# Designing a minibinder against Salmolysin

Salmolysin is a protein from Bacillota, and the sequence used here may be one domain of it. The binding site is mostly helical and mixes nonpolar side chains with polar and charged ones.

Target sequence: MNDEKEMSIVNIMNQIMHMEMNCASQSLKQYELKPWQAAMFFSLHQNSGMSQRELAKKMKLTPPTITSGIKKMEKQGLIERRPDEQDQRIMRLYLTEKAENCLEQVWGVINKMEEMLVSGFSIEEKILLRRFLLQMLDNLKQHTERTTDQKNN

The binder has 70 residues and meets the target through two helices and their connecting loop.

Starting design: GREERRRELEAQLEQAFELFGAAMNASDERGEVESDDDDDEDDPIARSLFLAIWSALRWIISLLRDLAAL

Predicted complex (target, then binder):
Amino acid sequence: MNDEKEMSIVNIMNQIMHMEMNCASQSLKQYELKPWQAAMFFSLHQNSGMSQRELAKKMKLTPPTITSGIKKMEKQGLIERRPDEQDQRIMRLYLTEKAENCLEQVWGVINKMEEMLVSGFSIEEKILLRRFLLQMLDNLKQHTERTTDQKNN
Amino acid sequence: GREERRRELEAQLEQAFELFGAAMNASDERGEVESDDDDDEDDPIARSLFLAIWSALRWIISLLRDLAAL
């Protein structure tokens, strides 16, 4: 076999992951977005009007980190704060129209990348690929169970 | 069932947010979140944190899509 031309499966998987990340990074850069900002878009889109404290809990962010992120997003015109109508001491966070447009672009980039990964595959090939990937996951689960159940003998 | 699958996906979403938070909090400790000057040239730690945040984001989005399909 020609070892120089045949990459290991693990090496191939790593190359795919790195190339996908680079493509997505380039696509997000044209919208002047960092990945963490996209995560805030999805969180606020899912639950509009969350308080800063609620958002920090959901995203597992410390108070300084959520404060820094919100400050930057507000400066960029991506979020706005409005007092709660019933308790004006609570500030609620909302996506702006600019952010909603960016969210659609981010969603589009991710969907397009998934399509590119399987471009040229038949439906049968996609089914088989999924089966292979699930088998790889199952192999790792079985290994973890054997290590955990290791005998004293 | 559908309820067991939902609980499994929600558990994974929690894990994905744990990874996101760890990377994001580490990035903020380096001052990269507050900076208006996005100069991520060849700083390998900044690039590693960026890739970790991206990886967690991709996982979160995939899980949200699977949850929506239930």

All structures and outcomes here are computed rather than measured, with each effect judged by comparing predicted interfaces. Every mutant is made from the current lead, the best design so far, and compared with it.

## The loop and the first helix

Does D40Y weaken the interaction between binder and target? No, the predicted interaction tightens greatly, and this mutant becomes the current lead. Neither aspartate nor tyrosine at this loop position touches the target steadily. Elsewhere, binder E34 gains a backbone hydrogen bond to target K72, while binder R47 loses its bond to target N22. Removing a charge may reshape the acidic loop, but the contacts do not explain so large a gain.

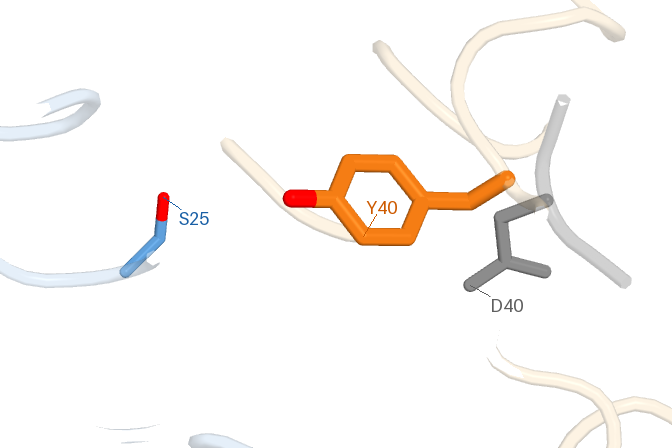
D40Y near target S25, with the old side chain gray, the new one orange and target residues blue. Throughout, dashed lines are the polar contacts of just the one model drawn; the discussion ignores those that don't recur across predictions.

In which direction does F17A push binding? Sharply downward, the predictions say. The phenylalanine in the first helix rests against target K58 and M59. With alanine, the binder cannot be placed reliably, so its new contacts are unknown. The ring probably serves as a nonpolar anchor.

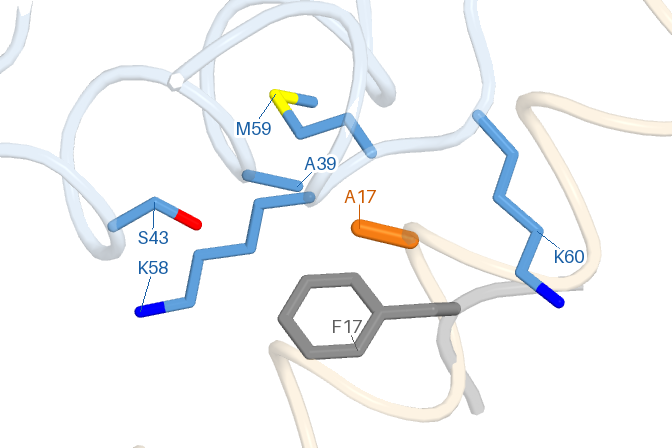
F17A with target A39, S43, K58, M59 and K60.

Is the D37W mutant worse at binding than the current lead? Yes, it is predicted to be worse. The loop aspartate only grazes target K34, whereas tryptophan lies against target H18. Binder D28, V33 and E34 all lose contact with target S68. The bulky ring may pull the loop out of place, at a cost that E34's new links to target K34 and K72 do not repay.

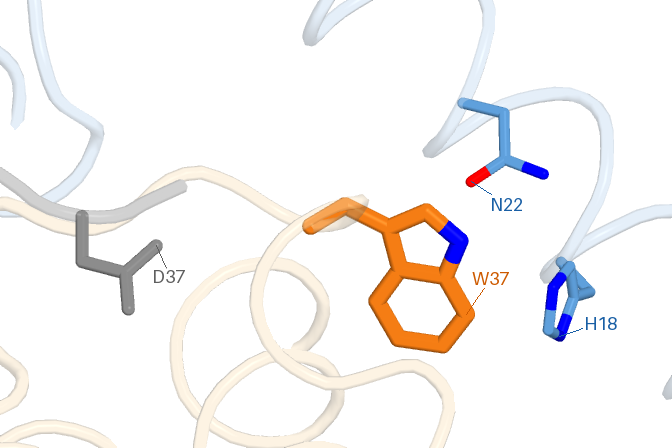
D37W with target H18 and N22, the old binder overlaid on the new pose.

## The helical faces

If we swap in L57I, does the binder hold the target any differently? Yes, its modelled hold is far weaker. This leucine in the second helix touches target P35, A38, A39 and F42. Isoleucine keeps only P35 and adds target W36, while binder I53 loses P35. The two side chains are equal in size, so shape is the likely cause.

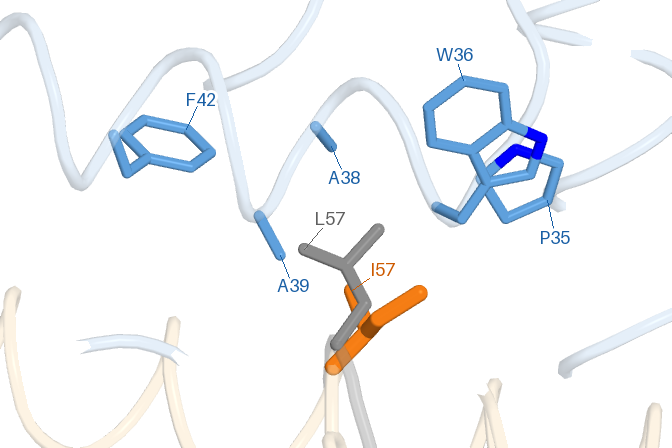
L57I with target P35, W36, A38, A39 and F42.

Does F20Y/R65L weaken the interaction? Yes, it greatly weakens the computed interaction. In the first helix, tyrosine keeps phenylalanine's contacts with target W36, A39, M59 and L61 and adds a hydrogen bond to the W36 backbone. In the second, leucine gives up arginine's hydrogen bond to target N111 and salt bridge to target E114. Burying a hydroxyl or losing those polar links could be costly, but neither mutation is tested alone.

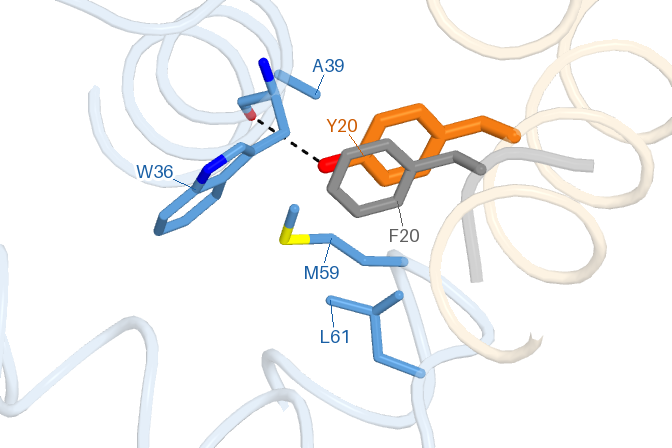
F20Y with target W36, A39, M59 and L61.

In which direction does W54Y/R65W push binding? Predicted binding falls steeply. In the second helix, W54 spans target M21, A24, P35 and I110, while tyrosine reaches only A24 and P35. Position 65 trades its links to target N111 and E114 for contact with target W107. Either change could contribute.

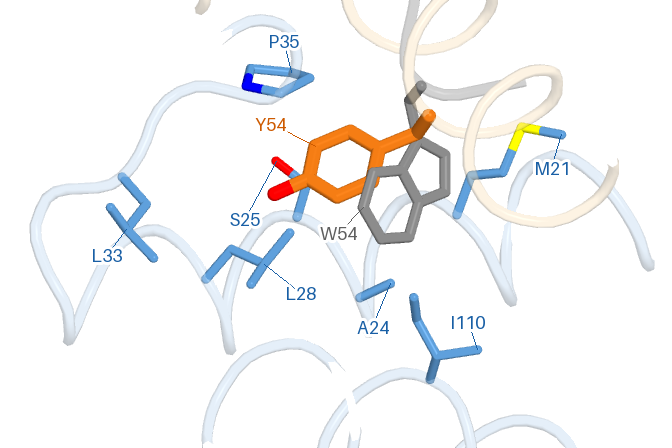
W54Y with target residues including M21, A24, P35 and I110.

Is the W54V mutant worse at binding than the current lead? Yes, it is predicted to be far worse. Valine still touches target M21 and P35 but loses A24 and I110. This single mutation suggests that the broad tryptophan ring fills a nonpolar space that smaller side chains cannot.

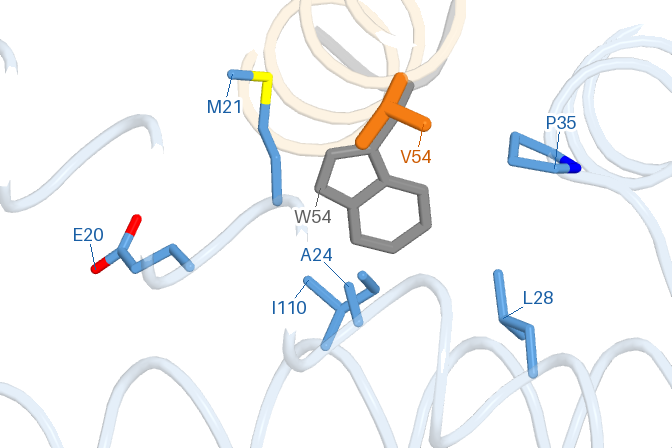
W54V with target E20, M21, A24, L28, P35 and I110.

If we swap in S55M, does the binder hold on any differently? Not really; its expected hold is about the same, and the lead is unchanged. This serine in the second helix has no steady partner, while methionine reaches target M17. An added contact need not bring a benefit.

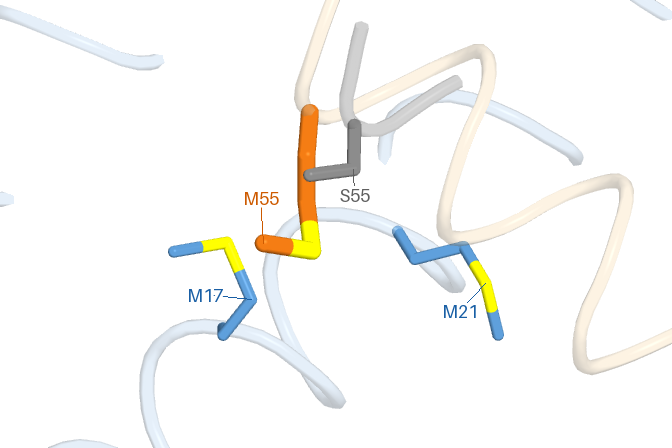
S55M with target M17 and M21.

Does F50L/I61D weaken the interaction? No, the predicted interaction tightens, and both mutations in the second helix carry forward. Position 50 keeps target P35 and exchanges target S25 for M21. Aspartate at 61 retains isoleucine's contacts with target F42 and I110, and now hydrogen-bonds to target W107 instead of simply resting against it. That bond may help accommodate a charge among nonpolar neighbors, though neither mutation can be credited alone.

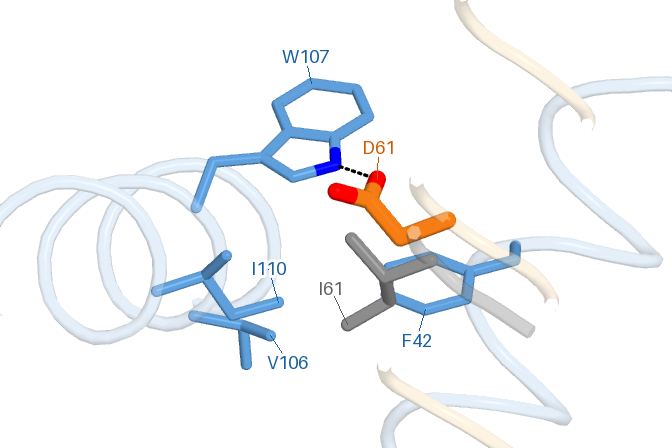
I61D with target F42, V106, W107 and I110.

## Polar positions in the first helix and loop

In which direction does E14W push binding? Downward, by prediction. The glutamate in the first helix forms a salt bridge with target K60. Tryptophan still touches that lysine but cannot pair with its charge, which may explain the decline. Farther away, binder D61 loses its bond to target W107 and sits near the like-charged target E114.

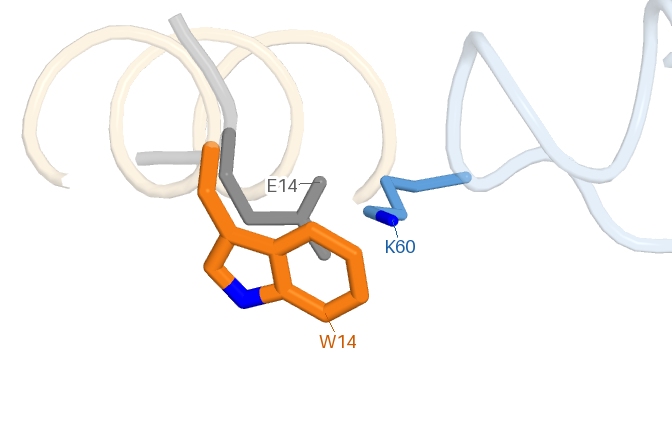
E14W with target K60.

Is the S35D mutant worse at binding than the current lead? No, it is computed to be about equivalent, and it is not kept. Both loop residues hydrogen-bond to target K34 through their backbone, which is probably why the side chain matters little.

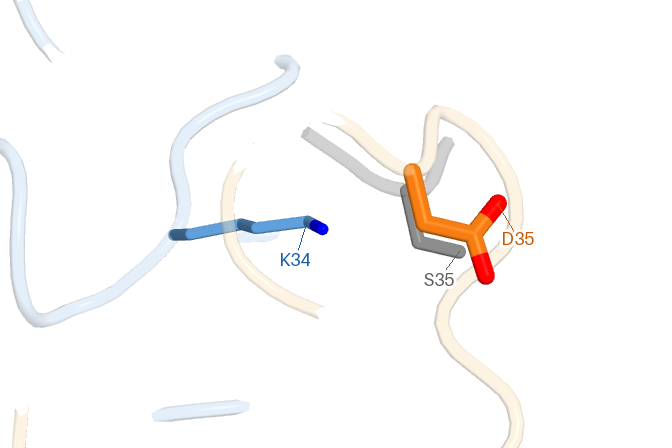
S35D with target K34.

If we swap in E32L, does the binder's grip change? Not really; the modelled grip is much as before, so the lead stands. This loop position also bonds to target K34 through its backbone, and leucine preserves the bond despite lacking glutamate's charge.

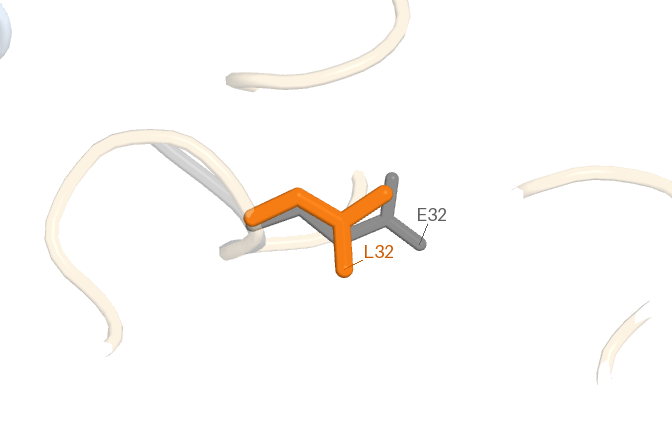
E32L, with no target residue close enough to be drawn.

## Contacts across the helices and loop

Does D28L/W54H weaken the interaction? Yes, the predicted interaction is far weaker. In the first helix, leucine touches target P64 and T65 but cannot make aspartate's hydrogen bonds to target T65 and S68. Histidine at 54 keeps target M21, bonds to its backbone and adds target E20, but loses target A24. The result fits a preference for tryptophan, although the lost aspartate bonds may matter too.

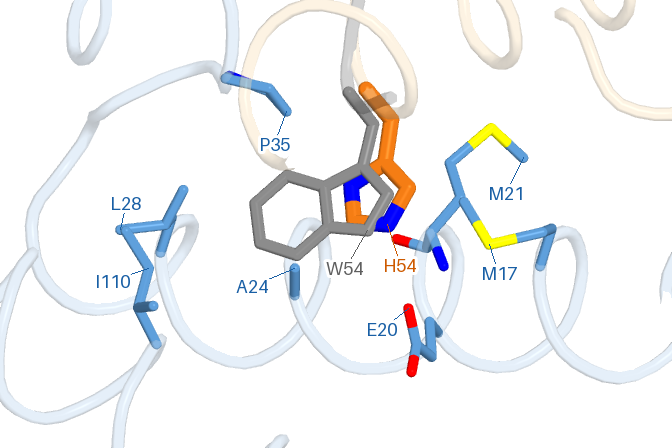
W54H with target residues including E20, M21 and A24.

In which direction does E41S push binding? Nowhere much; predicted binding stays put, and so does the lead. The loop glutamate only brushes target K29, and serine has no steady partner, so there seems little to lose.

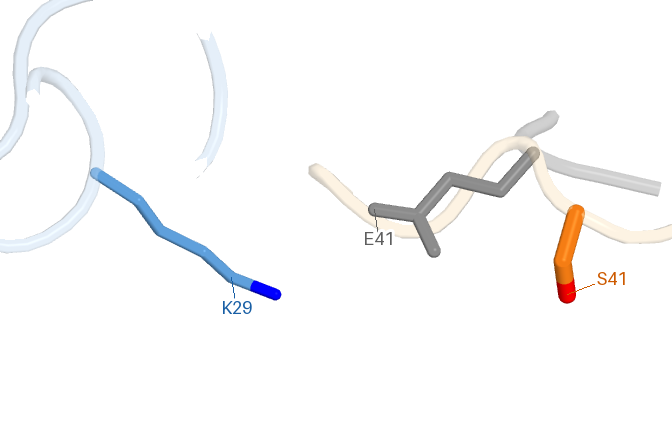
E41S with target K29.

Is the L57V mutant worse at binding than the current lead? No, it is predicted to be better and takes the lead. Valine keeps target A38 and F42 while releasing target P35. Binder W54 gains a hydrogen bond to target E20 and contact with target L28, and binder E34 pairs with target K71, though binder R65 loses its bond to target N111. Valine and isoleucine both branch near the backbone, so branching alone cannot explain their opposite outcomes. The smaller valine may let the helix settle closer, but it also sits alongside F50L/I61D, which the isoleucine mutant lacks.

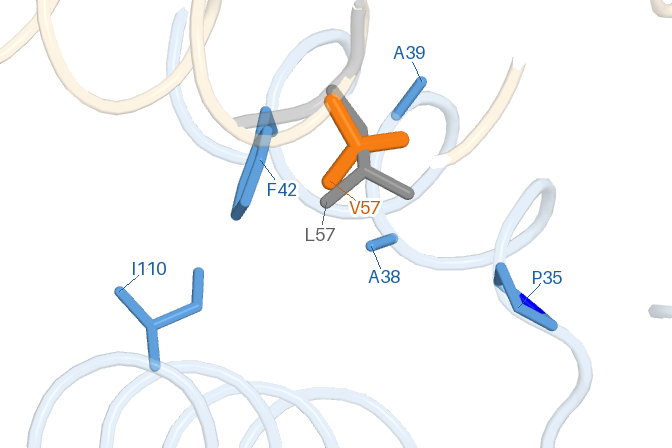
L57V with target P35, A38, A39, F42 and I110.

If we swap in S27A/A52G, does the binder hold on any differently? Not really; the computed hold is about the same, and the pair is not kept. Neither position 27 in the first helix nor 52 in the second touches the target steadily, before or after.

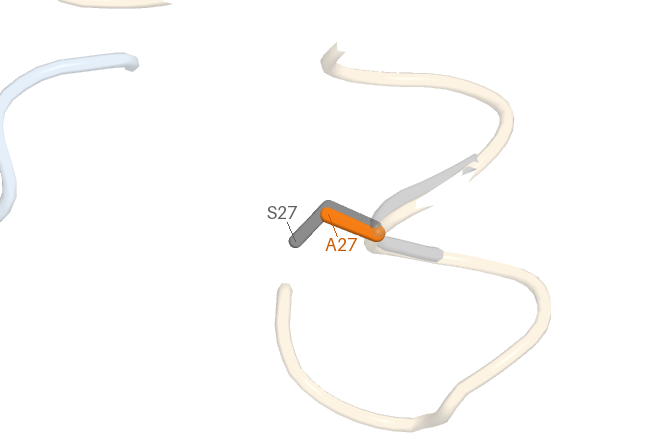
S27A, with no target residue near enough to be shown.

## The whole interface

The best design overall carries D40Y/F50L/L57V/I61D and is predicted to bind far better than the start.

Final design: GREERRRELEAQLEQAFELFGAAMNASDERGEVESDDDDYEDDPIARSLLLAIWSAVRWIDSLLRDLAAL

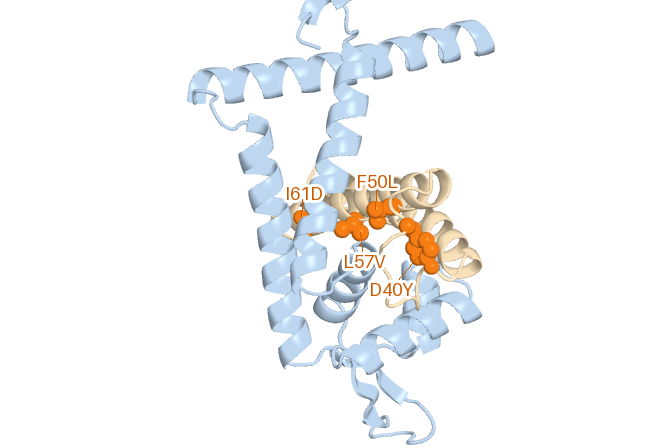
The final complex, with the target pale blue, the binder pale orange and side chains that differ from the start as orange spheres.

The predictions favor an aromatic anchor on each binder helix: F17 against target K58 and M59, and W54 across target M21, A24 and their neighbors. They also favor an acidic residue at 14 facing target K60. Binder F20 covers the nonpolar patch around target W36 and L61, and binder D28 hydrogen-bonds to target T65 and S68. Keeping these two and binder R65 is prudent, although each is replaced only in double mutants.

Along the second helix, the predictions favor leucine at 50 together with aspartate at 61 and, in that setting, a compact valine at 57 against target A38 and F42. In the loop they prefer tyrosine to aspartate at 40, for unclear reasons. Binder positions 27, 32, 35, 41, 52 and 55 tolerate the changes tried. The predictions argue against shrinking either anchor, placing isoleucine at 57, or introducing tryptophan at 14 or 37.